# A minibinder against a DUF4160 domain protein

The surface that this minibinder covered, on a DUF4160 domain-containing protein from Dyadobacter, had three parts: a loop, a helix and a patch of strands. The binder, 94 residues long, met them with its first two helices.

Target sequence: MPKILEYFGIVFYFYSNDHLPIHVHVSYNEFETVFEIFFEEGKLKEVRLRDVPGIEALPAVQFKEARKVIEAYAEVIVNRWTDFFVLKKKVSIIKITKRL

Starting binder sequence: SIILNKFNDQFDIKLKEFEDQVDEKHKDEKNKKIVAAIKKKALTGIVFIFQNAYDRMVKEGLDTEADLKAVIAEIEKKAEVQMIKAAEEILAQQ

In silico complex, binder last:
Amino acid sequence: MPKILEYFGIVFYFYSNDHLPIHVHVSYNEFETVFEIFFEEGKLKEVRLRDVPGIEALPAVQFKEARKVIEAYAEVIVNRWTDFFVLKKKVSIIKITKRL
Amino acid sequence: SIILNKFNDQFDIKLKEFEDQVDEKHKDEKNKKIVAAIKKKALTGIVFIFQNAYDRMVKEGLDTEADLKAVIAEIEKKAEVQMIKAAEEILAQQ
């Protein structure tokens, strides 16, 4: 389950399956939320949230920060999703060191 | 839902078929990096096409076998266009 982005302690990773909709697991400490990501004509259209059973959702601060990262890196996320699940390529983590 | 699970099964099957089509279409291309770039661009666009169709099925309540068949047929038409477009764009960069 590869980590794909890290932003000030917030970790973004793909889980074990390629089921649609495209989704990214986002964790901070013991908290985790799934972000389902939707596109129209190659651009981010919508982000929907899903709870992880038995795990508390991201606190409000980390949720807002995670949403900013996903909006800024949406195309990167989908390209890496395609690399990993469709093309069976390894993906490496991108560490984001500048505030968005 | 049972229909969205079948949609995801079709997604897996069709992606493999489209990948094979791209490989066959460009089998005589000597530069393997060009074929890889075409394939990546084509399949990424096809993933978007499937994602938009998934979203439409959820939002419009499309949940029958007939709905699934119609959606997949529409995806196949769009995917064919995307594969051609991806090849043209990559080759124009050469």
């Amino acid at each position: 389950m590869p980590k794909i982005l890290e932003y000030f302690g917030i970790v973004f990773y793909f889980y074990s399956n390629d089921h649609l909709p495209i989704h990214v697991h986002v964790s901070y400490n013991e908290f985790e939320t799934v972000f389902e990501i939707f596109f129209e004509e190659g651009k981010l259209k919508e982000v929907r949230l899903r709870d992880v059973p038995g795990i508390e959702a991201l606190p409000a601060v980390q949720f807002k920060e995670a949403r900013k990262v996903i909006e800024a890196y949406a195309e990167v996320i989908v390209n890496r999703w395609t690399d990993f699940f469709v093309l069976k390529k390894k993906v490496s983590i991108i560490k984001i060191t500048k505030r968005l | 839902s049972i229909i969205l699970n079948k949609f995801n099964d079709q997604f897996d099957i069709k992606l493999k078929e489209f990948e094979d089509q791209v490989d066959e279409k460009h089998k005589d291309e000597k530069n393997k990096k060009i074929v890889a770039a075409i394939k990546k661009k084509a399949l990424t666009g096809i993933v978007f096409i499937f994602q938009n169709a998934y979203d439409r099925m959820v939002k419009e309540g499309l949940d029958t076998e007939a709905d699934l068949k119609a959606v997949i047929a529409e995806i196949e038409k769009k995917a064919e266009v995307q594969m051609i477009k991806a090849a043209e764009e990559i080759l124009a960069q050469q």

The target's loop ran from D18 to I22, its helix presented residues from V78 to L87, and its strands offered I37 to F39 and the charged K45, E46 and R48. Every structure and binding effect here was inferred by computation, and none was measured. Each design was made from the best design so far, and mutation positions always refer to the binder.

## The target's helix and loop

We began with E to Q at position 19, where the glutamate only grazed target V86 and L87. The binder was predicted to be on par with the start, so the mutation was not kept. The glutamine hydrogen-bonded to the backbone of target V86, without evident benefit.

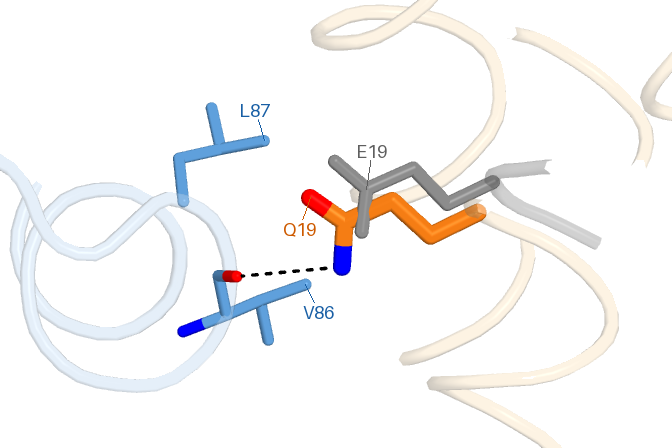
E to Q at position 19, with the old side chain in gray, the new in orange, and target V86 and L87 in blue. Only one of the repeated predictions is pictured each time, with dashes for its possible hydrogen bonds; the description keeps to bonds found in a majority of the models.

Next came N to V at position 8 with L to Q at position 43. The asparagine lay against target H19 and L20, hydrogen-bonding to the L20 backbone, and the leucine touched target V86. The pair greatly weakened predicted binding and was dropped. The glutamine still reached target V86, but valine, whose side chain cannot hydrogen-bond, only brushed target H19, and binder Y54 lost the loop too. A looser hold on the loop may have been responsible, though neither mutation was tried alone.

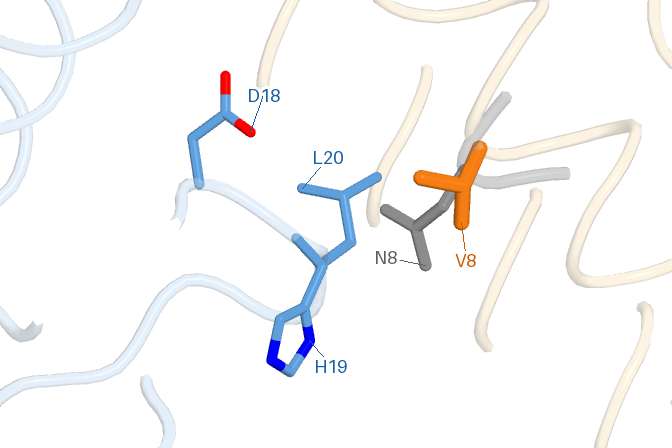
N to V at position 8, beside target D18, H19 and L20.

T to V at position 44 replaced a threonine that skimmed target V78, N79 and T82. For this mutation, computed binding was higher, and it was carried forward. The valine settled against target T82, while binder L43 shifted from target V86 to L87. Exchanging a hydroxyl for a methyl probably suited this partly hydrophobic face of the helix.

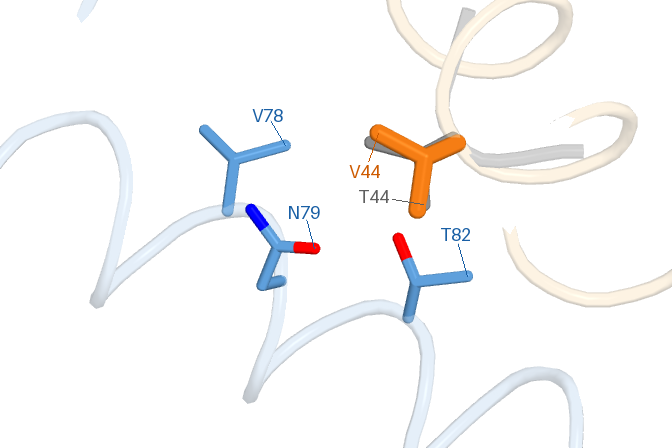
T to V at position 44, facing target V78, N79 and T82.

Y to F at position 54 took the hydroxyl off a ring resting on target L20 and P21. Judged against the best design so far, it conferred no clear change in predicted binding, and tyrosine stayed. Phenylalanine kept both contacts, suggesting that the ring did the work.

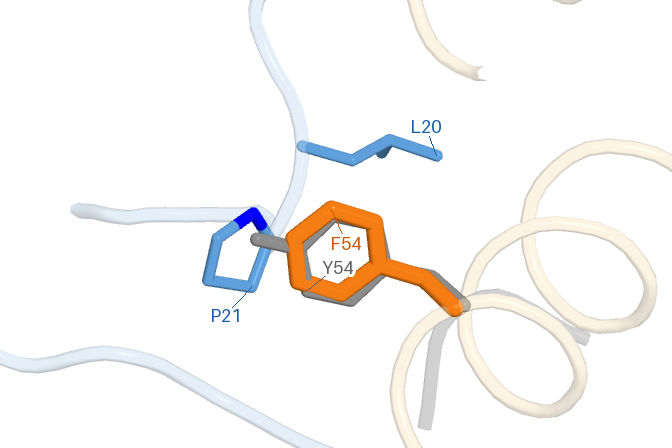
Y to F at position 54, beside target L20 and P21.

## The strands and their neighbours

The next design combined V to S at position 47 with D to L at position 55. The valine sat against target I22 and W81, while the aspartate touched target F38 and formed a salt bridge with target R48. The binder was predicted to be far looser, and neither mutation was kept. Serine made only faint contact with target W81 and V86, and leucine kept target F38 but lost the salt bridge. Either loss could have mattered.

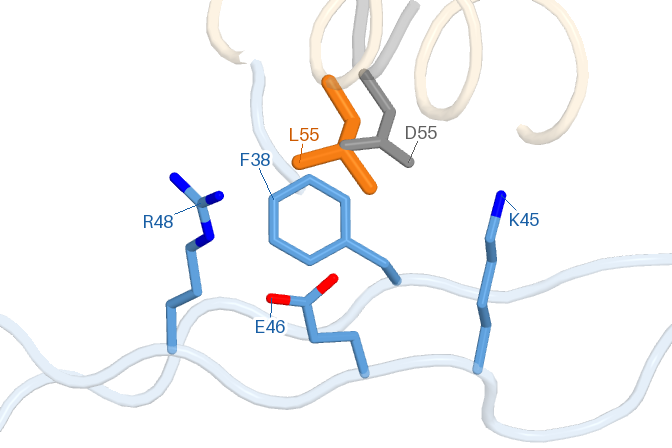
D to L at position 55, among target F38, K45, E46 and R48.

E to Q at position 19 then returned, with F to I at position 48. The glutamate still grazed target V86 and L87, and the phenylalanine lay against target F39, G42 and V78. Together they strengthened modelled binding, and both were carried forward. The glutamine again bonded to the target V86 backbone, and isoleucine retained target F39 and V78. Binder V44 added target V78 and N79, and binder N52 gained a hydrogen bond to the target F39 backbone. The smaller residue at 48 perhaps let its neighbours settle closer, but it was never tested alone.

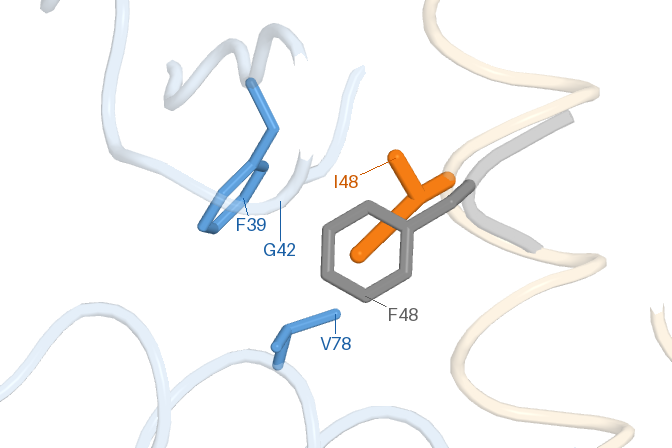
F to I at position 48, near target F39, G42 and V78.

Then came Q to H at position 51 with N to L at position 52. The glutamine touched target P21, I22 and F38 and hydrogen-bonded to the backbone of target I22 and I37; the asparagine bonded to that of target F39. For this pair, predicted binding was much lower, and it was set aside. Histidine preserved the glutamine's contacts, but leucine lost the bond to target F39, and binder V44 and V47 lost target V78 and I22, respectively. Those losses could explain the result, without singling out either mutation.

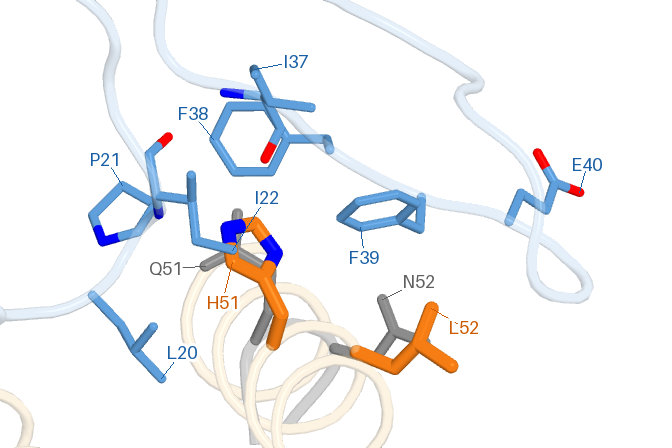
Q to H at position 51 and N to L at position 52, with target L20 to I22 and I37 to E40.

## Across the site, from helix to loop

K to R at position 40 changed a lysine that lay along target N79, D83 and L87 and formed a salt bridge with D83. Against the best design so far, it conferred diminished binding in the prediction, so lysine stayed. Arginine made the same contacts, although the distant bond from binder N52 to target F39 disappeared. The local contacts did not explain the drop.

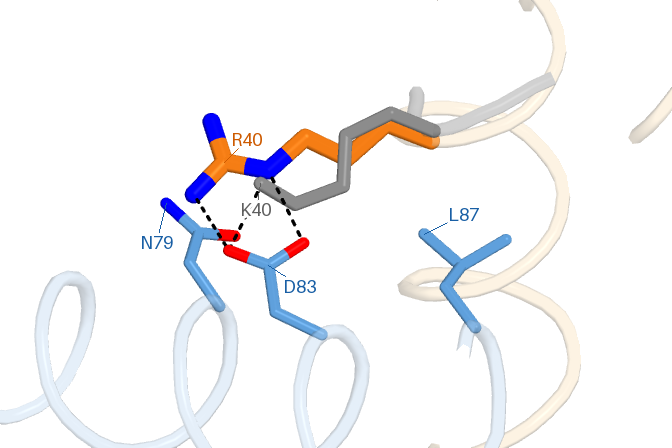
K to R at position 40, beside target N79, D83 and L87.

Q to I at position 51 replaced the glutamine bridging the backbones of target I22 and I37. The binder was predicted to be looser, and the mutation was discarded. Isoleucine touched target I22 and F39, but gave up both hydrogen bonds and the contacts with target P21 and F38. The backbone groups here probably needed a polar partner.

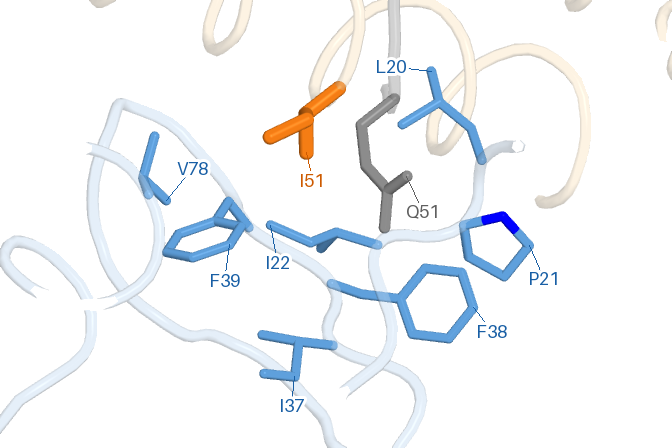
Q to I at position 51, near target P21, I22, I37, F38 and F39.

Y to F at position 54 was tried again on this newer background, where the tyrosine still rested on target L20 and P21. It left computed binding about as it was and was not adopted. Both contacts survived, so the hydroxyl again looked dispensable.

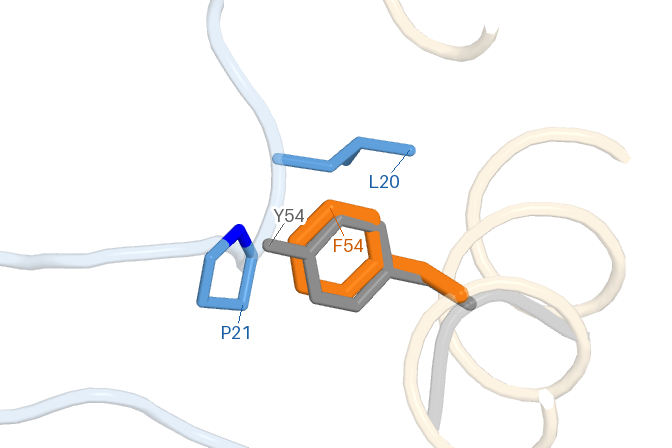
Y to F at position 54, with target L20 and P21.

Another design paired F to P at position 11 with K to Q at position 39. The phenylalanine spanned target L20 and W81, and the lysine leaned on target L87. For these mutations, expected binding was lower, and both were dropped. Proline scarcely reached target L20, glutamine scarcely reached target L87, and binder N8 and Q19 lost contacts too. Proline may also have distorted the first helix, though its share of the effect was unknown.

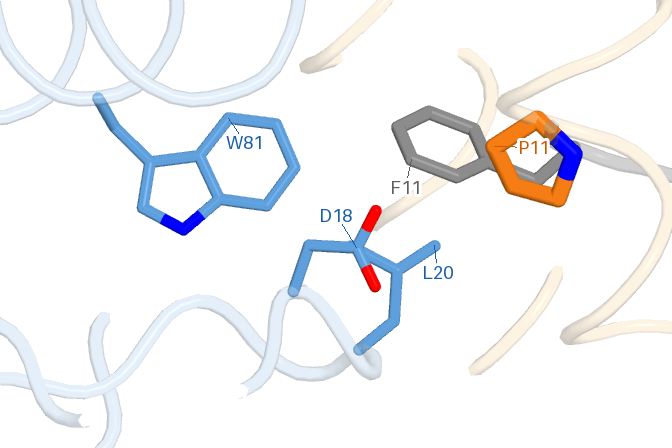
F to P at position 11, near target D18, L20 and W81.

## Along the binder's second helix

L to I at position 43 altered a leucine in contact with target L87. Judged against the best design so far, it made no appreciable difference to predicted binding, and leucine remained. Isoleucine reached target T82, V86 and L87, but binder K40, V44 and N52 lost contacts, so gains and losses may have cancelled.

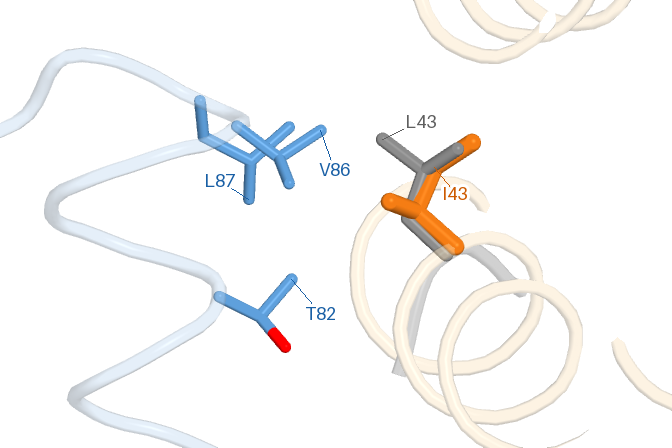
L to I at position 43, facing target T82, V86 and L87.

K to L at position 41 changed a lysine with no lasting contact to the target. The modelled binder was on par with the best design so far, which stood. Leucine did not engage the target either, presumably the reason so little changed.

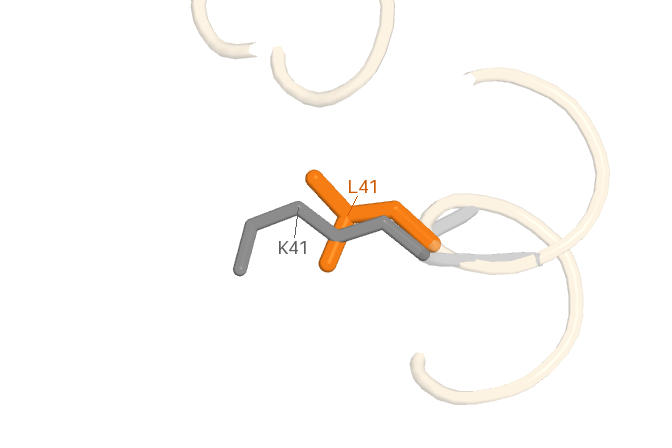
K to L at position 41, with no target residue near enough to draw.

V to N at position 47 took us back to the valine against target I22 and W81. It sharply weakened predicted binding and was rejected. Asparagine kept target W81 and hydrogen-bonded to target T82, but lost target I22, while binder N8, Q19 and K39 also lost contacts. A polar group probably fitted this hydrophobic spot poorly, a reading consistent with the earlier serine design.

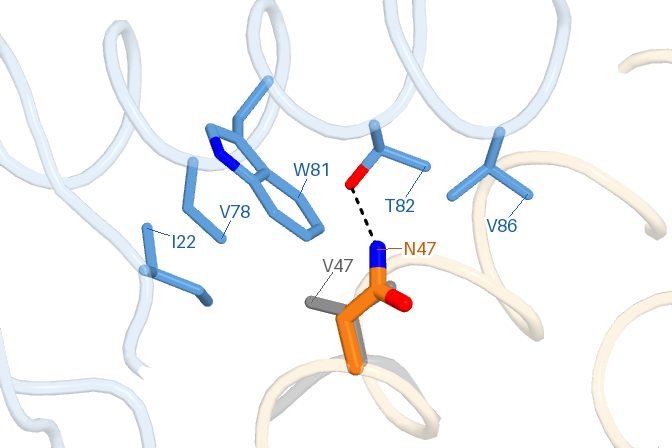
V to N at position 47, among target I22, V78, W81, T82 and V86.

Q to N at position 51 shortened the side chain that touched target P21, I22 and F38 and bonded to the backbone of target I22 and I37. For this mutation, computed binding was higher, and it was carried forward. Asparagine made the same contacts, so they alone did not explain the gain. Possibly the shorter amide gave up less freedom in forming the same bonds.

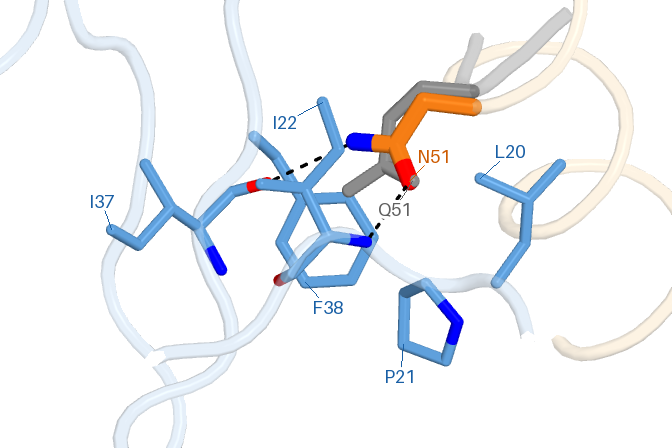
Q to N at position 51, with target L20, P21, I22, I37 and F38.

K to A at position 40 was then combined with N to Q at position 51. The lysine touched target N79 and L87 and paired with target D83, while the asparagine bridged target I22 and I37. Against the best design so far, the pair conferred diminished predicted binding and was not kept. Alanine lost the salt bridge and only brushed target L87, while glutamine kept the asparagine's contacts. Undoing the previous gain could itself account for a drop, so the alanine's cost remained uncertain.

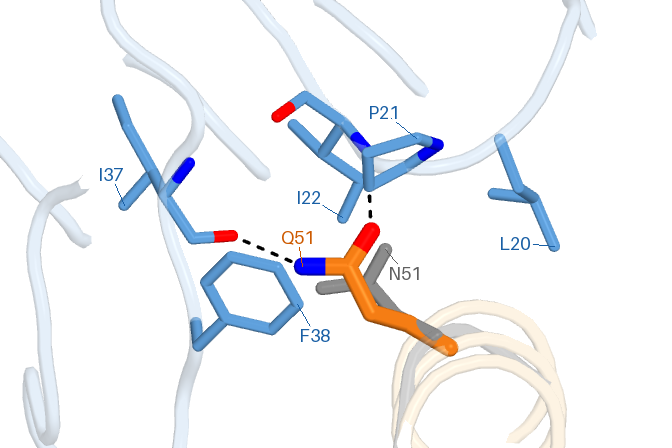
N to Q at position 51, with target L20, P21, I22, I37 and F38.

## The whole interface

The best design overall carried E to Q at position 19, T to V at position 44, F to I at position 48 and Q to N at position 51. It was predicted to bind far better than the start, with a confidently modelled interface.

Final binder sequence: SIILNKFNDQFDIKLKEFQDQVDEKHKDEKNKKIVAAIKKKALVGIVIIFNNAYDRMVKEGLDTEADLKAVIAEIEKKAEVQMIKAAEEILAQQ

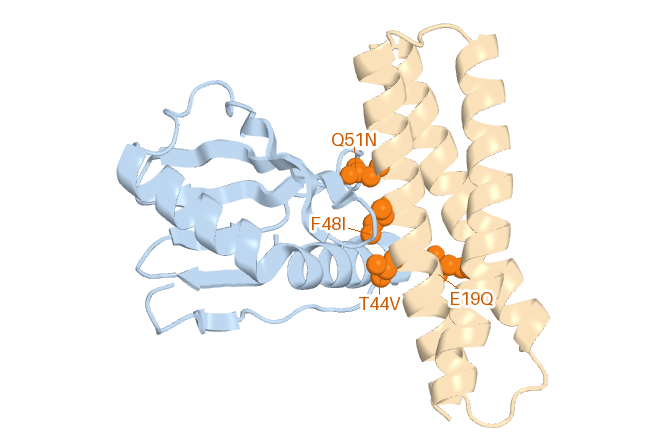
The whole final complex, with the target in pale blue, the binder in pale orange and the side chains that differ from the start as orange spheres.

So what did this target want from a binder? The predictions favored compact hydrophobic side chains in the middle of the interface: valine at 44 against the target's helix, valine at 47 against target I22 and W81, and, with less direct support, isoleucine at 48 against target F39 and V78. Beside these, they favored a short amide at 51 to hydrogen-bond to the backbone of target I22 and I37, and lysine over arginine at 40, opposite target D83.

Designs with paired mutations suggested, more tentatively, keeping binder N8 and N52 for their bonds to the target backbone, binder F11 against target L20 and W81, and binder D55 opposite target R48. There was latitude for tyrosine or phenylalanine at 54, leucine or isoleucine at 43, glutamate or glutamine at 19, and lysine or leucine at 41. The predictions disfavored polar side chains at 47, and designs that put a hydrophobic residue where an amide had been bonding to the target's backbone.